Binder mutations against venom allergen 4

The target was venom allergen 4 from the fire ant Solenopsis geminata, or possibly one domain of it. The site combined the face of a helix near its N terminus with nearby loops and a lysine-rich C-terminal tail.

Target sequence: VDIKELKIMNRILEKCIRTVPKGENDPINPLKNVNVLYCAFSKRGIFTPKGVNTKQYINYCEKTIINPADIKQCKKLISKCIKKVYDRPGPIIERSKNLLSCVLKKGVLELTVYGKKK

Starting binder, a 69-residue miniprotein: SEEEEAKRLIEEGRRALRAAKKRGGQKILVEALEYNLEKAAEKAEKGEDDDEEVEKIEVLIEILKELAQ

Co-folded model of the target and the binder:
């Protein structure tokens, strides 16, 4: 875990929560909102107009997770989502958001210090 | 023992959590750390802790103290 990164990402998440458009079907937990996460990872330079820096995204597990076994699981789950949905053809933004949706469905957020079960 | 150390560290963590809440700011992270600390407290009450769990509690405390500054 990297405390400096946690503080940076917290400020970015707060900004993204305020600025992304709100919808009727938005999750109650804003960290489960794909548009919030897309905004945050874009501001952090991991998601770009040219695509996702997949090595950086996978390694971001090390920044937000305390338990080494959970870091390994996080990297494994993100790698599976990259193969399953991101590596398919299509517009970069859609592929990036589908990647985030896949990662959320696999429970990666709950492995991080930001995770809540509900 | 790990159980005695975990319980002592949980109390230290709760003090750091209160200080972080009093300082204000970083609400997303503070709320998530509270959840993680209380999960660790449940394990400590059940005697379900080991060296790894103690290390996690120590890291949680370090983060909370940083947020309280």

Every structure and outcome here came from computation, and none was measured in an experiment. At the start, the binder's second helix lay against target N10, L13, E14 and the tail from V113 to K117, while its third helix met target I3, L6, K7 and I66.

Round 1 tested Q26E in the binder loop before helix 2, where the glutamine rested against target K7. The predicted verdict was neutral for binding. The glutamate made a hydrogen bond to target N10 but sat near the like charge of target E14, and two salt bridges disappeared elsewhere. Gains and losses may have cancelled, and Q26 stayed.

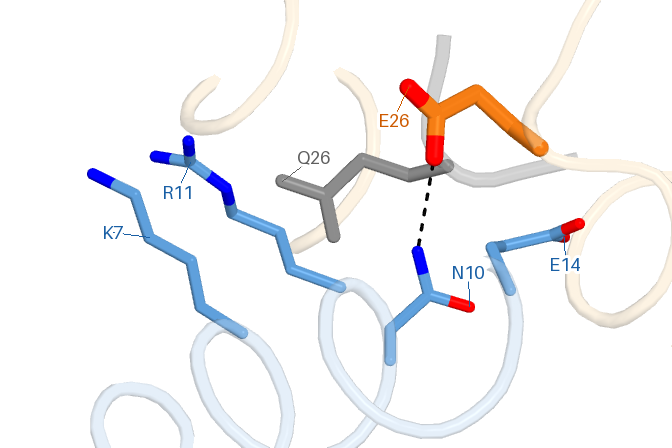
Binder Q26E, with the old side chain in gray, the new one in orange and target K7, N10, R11 and E14 in blue. The close-ups each come from a single predicted structure, whose polar contacts are dashed; only those that persist from model to model count as bonds in the text.

Round 2 tested Y35R in helix 2. The tyrosine lay against target K116 and K117 and hydrogen bonded to the K117 backbone. With Y35R, the modelled interaction was essentially undisturbed. The new residue bonded to the backbone of target Y114 and stayed in touch with K117, while binder E38 gained a salt bridge and binder E31 lost one. The added contacts perhaps just offset placing a positive charge among lysines. The mutation was not kept.

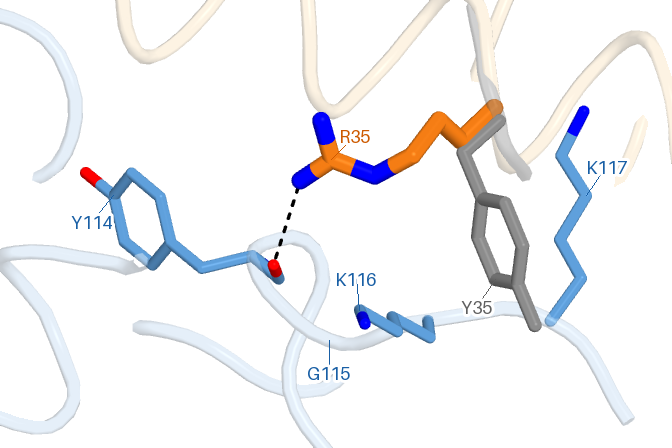
Binder Y35R beside target Y114, G115, K116 and K117.

Round 3 tested A32Q in helix 2, where the alanine's methyl group touched target Y114. In predicted binding, A32Q made the binder far inferior to the best design so far. The glutamine hydrogen bonded to target N29 and the Y114 backbone, but the binder shifted, and its I28 lost contact with target L13 and E14. The longer side chain probably did not fit the original arrangement. A32 stayed.

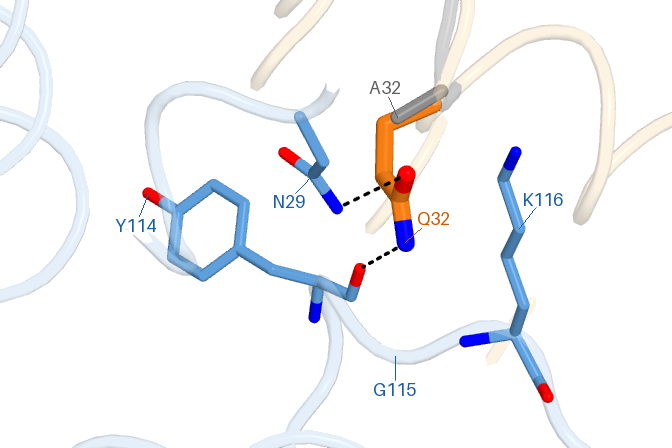
Binder A32Q near target N29, Y114, G115 and K116, with the old binder laid onto the new pose.

Round 4 tested I63W in helix 3, where the isoleucine sat against target I3 and L6. The computed verdict was strongly destabilizing for binding. Tryptophan kept both neighbors and also reached target V1, I66 and V113, but binder I28, E31 and E62 each lost a contact. The bulky ring may have disturbed the surrounding fit despite touching more of the target. I63 stayed.

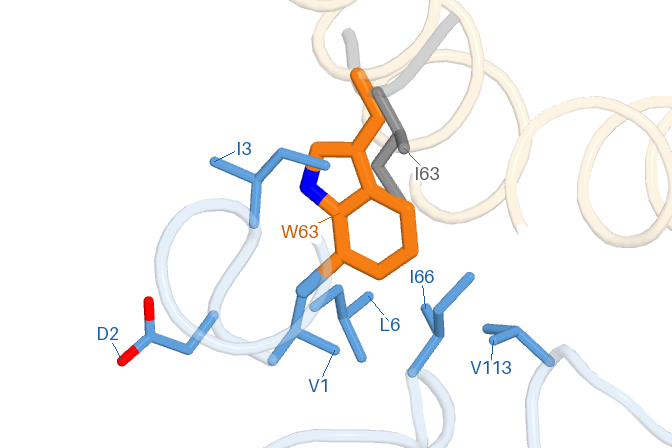
Binder I63W among target V1, D2, I3, L6, I66 and V113.

Round 5 tested Y35I, again replacing the tyrosine that lay along target K116 and K117. The mutation left the predicted interaction about as strong as before. Isoleucine touched only K116, while binder K39 took over the contact and backbone hydrogen bond with K117. The aromatic ring therefore seemed dispensable, though the mutation was not kept.

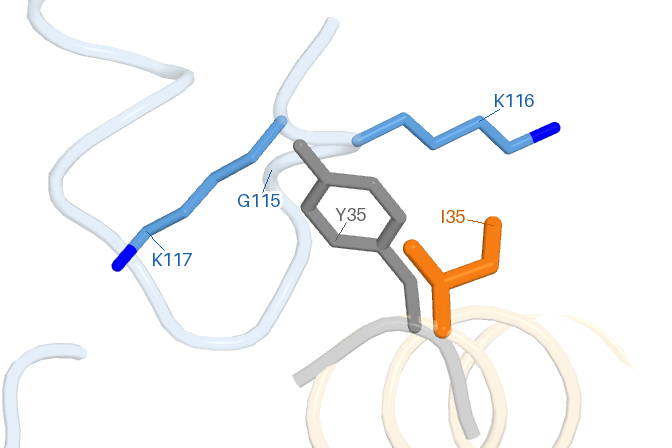
Binder Y35I beside target G115, K116 and K117.

Round 6 tested I28W near the start of helix 2, where the isoleucine nestled among target L13, E14, I17, L31 and Y114. The resulting binder was expected to bind less well than the best design so far. Tryptophan touched only target I17 and P30, which suggested that it was too large for the space the isoleucine had filled. I28 stayed.

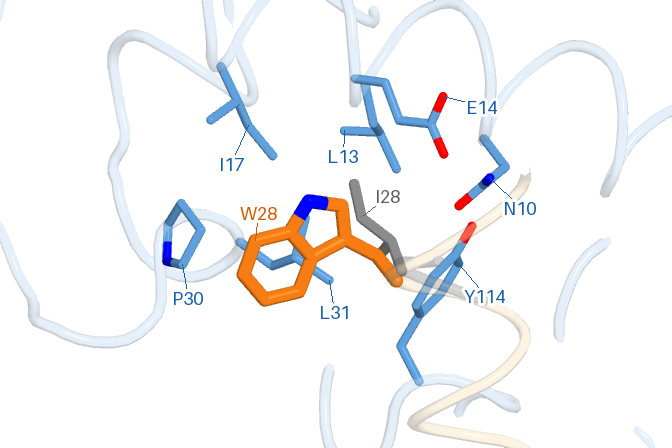
Binder I28W with target N10, L13, E14, I17, P30, L31 and Y114.

Round 7 tested Y35E, another replacement for the tyrosine against target K116 and K117. The predicted verdict was stabilizing for binding. Glutamate kept the contact with K116 and the hydrogen bond to the K117 backbone. No new salt bridge appeared, but general attraction to the lysine-rich tail could explain an advantage that arginine and isoleucine lacked. Y35E was carried forward.

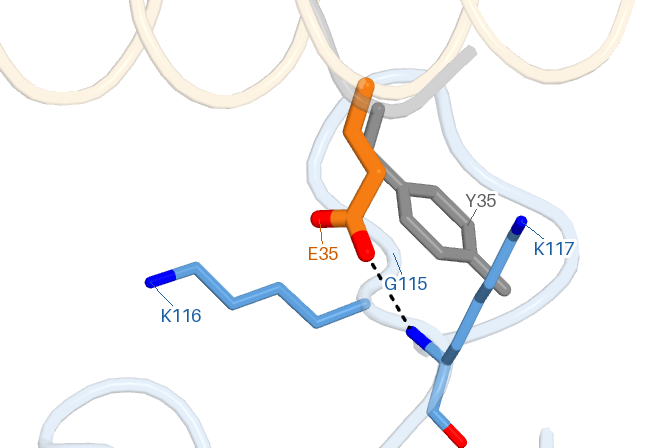
Binder Y35E beside target G115, K116 and K117.

Round 8 tested Q26Y. In the design carrying Y35E, the loop glutamine touched target K7 and N10 and hydrogen bonded to N10. Due to Q26Y, the modelled interaction was reinforced. Tyrosine lay across target K7, N10 and R11, with its hydrogen bond going to R11. Its ring probably covered more of the helix face while still offering a polar group. Q26Y was carried forward with Y35E.

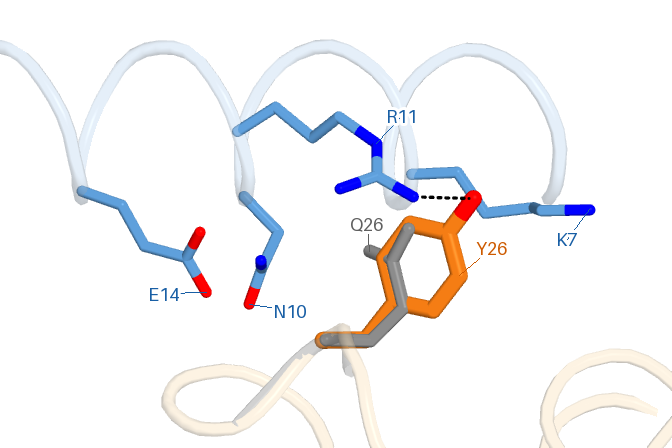
Binder Q26Y beside target K7, N10, R11 and E14.

Round 9 tested N36V in helix 2, where the asparagine hydrogen bonded to the backbone of target V113. In predicted binding, N36V left the binder inferior to the best design so far. Valine only grazed V113. Its side chain cannot make a hydrogen bond, and it apparently offered too little packing in exchange. N36 stayed.

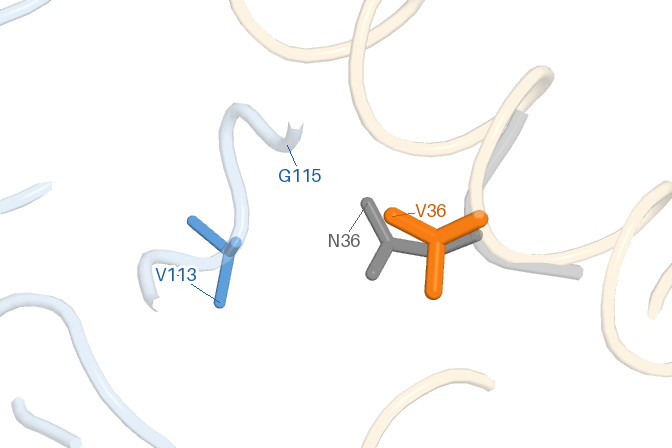
Binder N36V near target V113 and G115.

Round 10 tested K27E in helix 2, where the lysine made only glancing contact with target N10 and E14. The computed verdict was neutral for binding. Glutamate was just as loosely engaged, so this side chain probably sat too far out for a charge reversal to matter. The mutation was not kept.

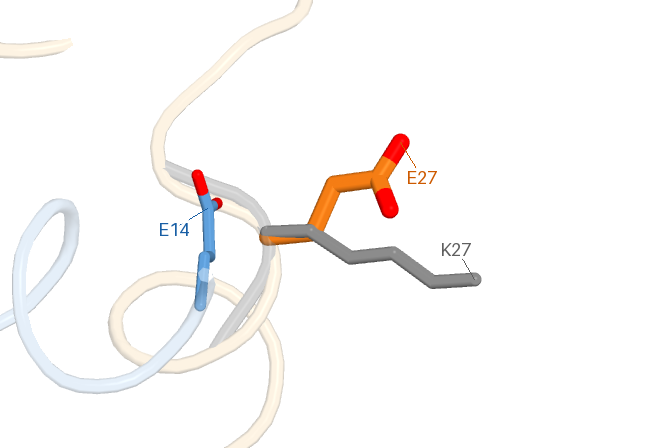
Binder K27E near target E14.

Round 11 tested I28F. The isoleucine then touched target L13, E14, L31 and Y114, and its backbone hydrogen bonded to target N10. Due to I28F, the predicted interaction was severely undermined. Phenylalanine kept the backbone bond and touched target L13, E14 and I17, but lost L31 and Y114. Tryptophan had lost those two as well, suggesting that aromatic rings could not settle where the branched isoleucine did. I28 stayed.

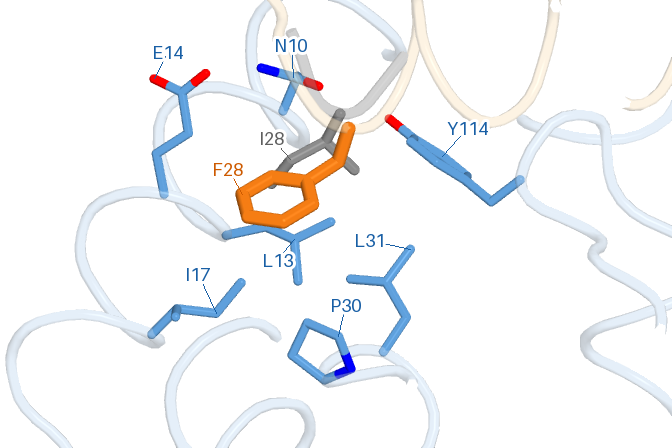
Binder I28F with target N10, L13, E14, I17, P30, L31 and Y114.

Round 12 tested K27Y, replacing the lysine that brushed target N10 and E14. In expected binding, the result was on par with the best design so far. Tyrosine leaned on E14 and bonded to it through its own backbone, while binder E52 lost a hydrogen bond to target N67. Extra contact at this edge seemed to count for little, and K27 stayed.

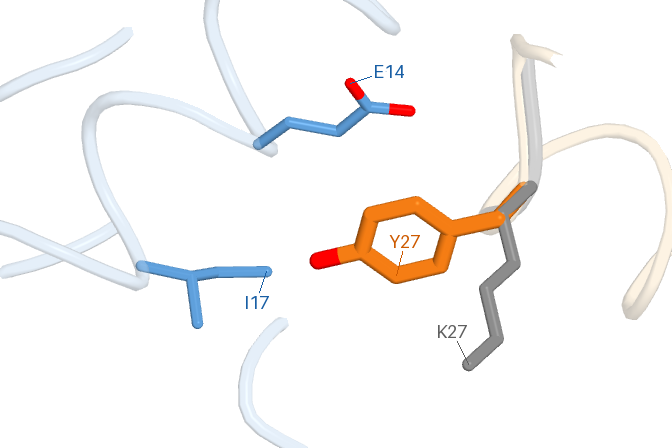
Binder K27Y near target E14 and I17.

Round 13 tested E2L in helix 1, where the glutamate had no consistent contact with the target. The predicted verdict was stabilizing for binding. Leucine had none either, so the contacts did not explain the result. An effect on the binder's own helix was possible but unproven. E2L was carried forward with Q26Y and Y35E.

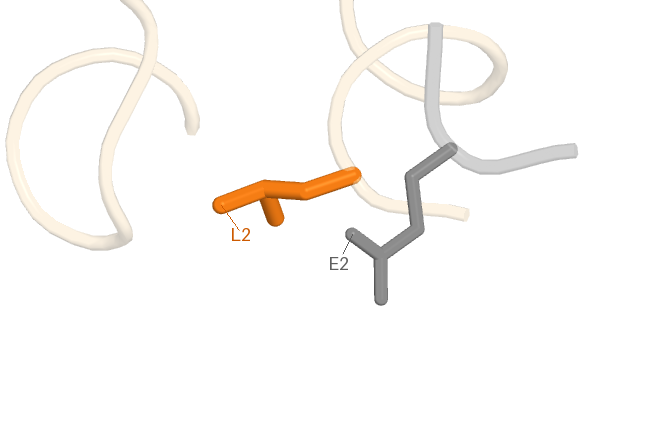
Binder E2L, with no target residue close enough to be drawn.

Round 14 tested Y26E. The loop tyrosine lay across target K7, N10 and R11 and hydrogen bonded to R11. With Y26E, the modelled interaction was greatly weakened. Glutamate still touched K7 and N10 but lost R11, and binder E31, E35 and K39 lost contacts with the target's tail. Glutamate had earlier matched glutamine here, so the drop probably reflected mainly the loss of the tyrosine. Y26 stayed.

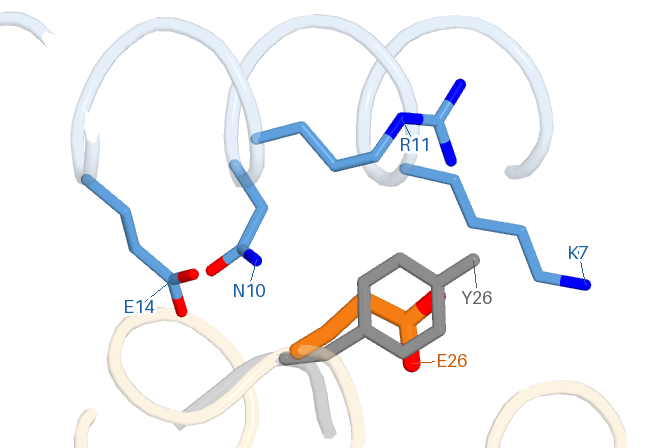
Binder Y26E beside target K7, N10, R11 and E14.

The best design overall came from round 13 and carried E2L, Q26Y and Y35E. It was predicted to bind far better than the starting design, and its interface was modelled with confidence.

Final sequence: SLEEEAKRLIEEGRRALRAAKKRGGYKILVEALEENLEKAAEKAEKGEDDDEEVEKIEVLIEILKELAQ

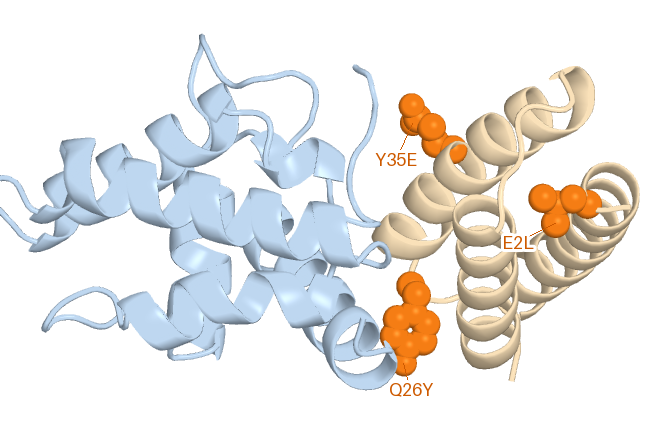
The whole final complex, with the target in pale blue, the binder in pale orange and the side chains changed by E2L, Q26Y and Y35E as orange spheres.

The predictions favored a binder that held both the target's N-terminal helix and its tail. On the helix side, they preferred tyrosine at binder position 26, reaching target R11, alongside the backbone hydrogen bonds from binder I28 and L29 to target N10. On the tail side, they preferred glutamate at binder position 35 near the lysines and a hydrogen-bonding asparagine at 36 for the backbone of target V113. Binder K56, V59 and L60 covered target I66, and binder E31 and E66 formed salt bridges to target K116 and K7, though none of these was varied. Binder position 27 tolerated different side chains, and leucine at 2 helped for no evident reason.

At the center, the predictions favored compact nonpolar side chains: binder I28 among target L13, L31 and Y114, binder A32 against target Y114, and binder I63 on target I3 and L6. The changes to avoid in the binder were large aromatic rings at 28 or 63, a longer side chain such as glutamine at 32, valine at 36, and trading the tyrosine at 26 for glutamate.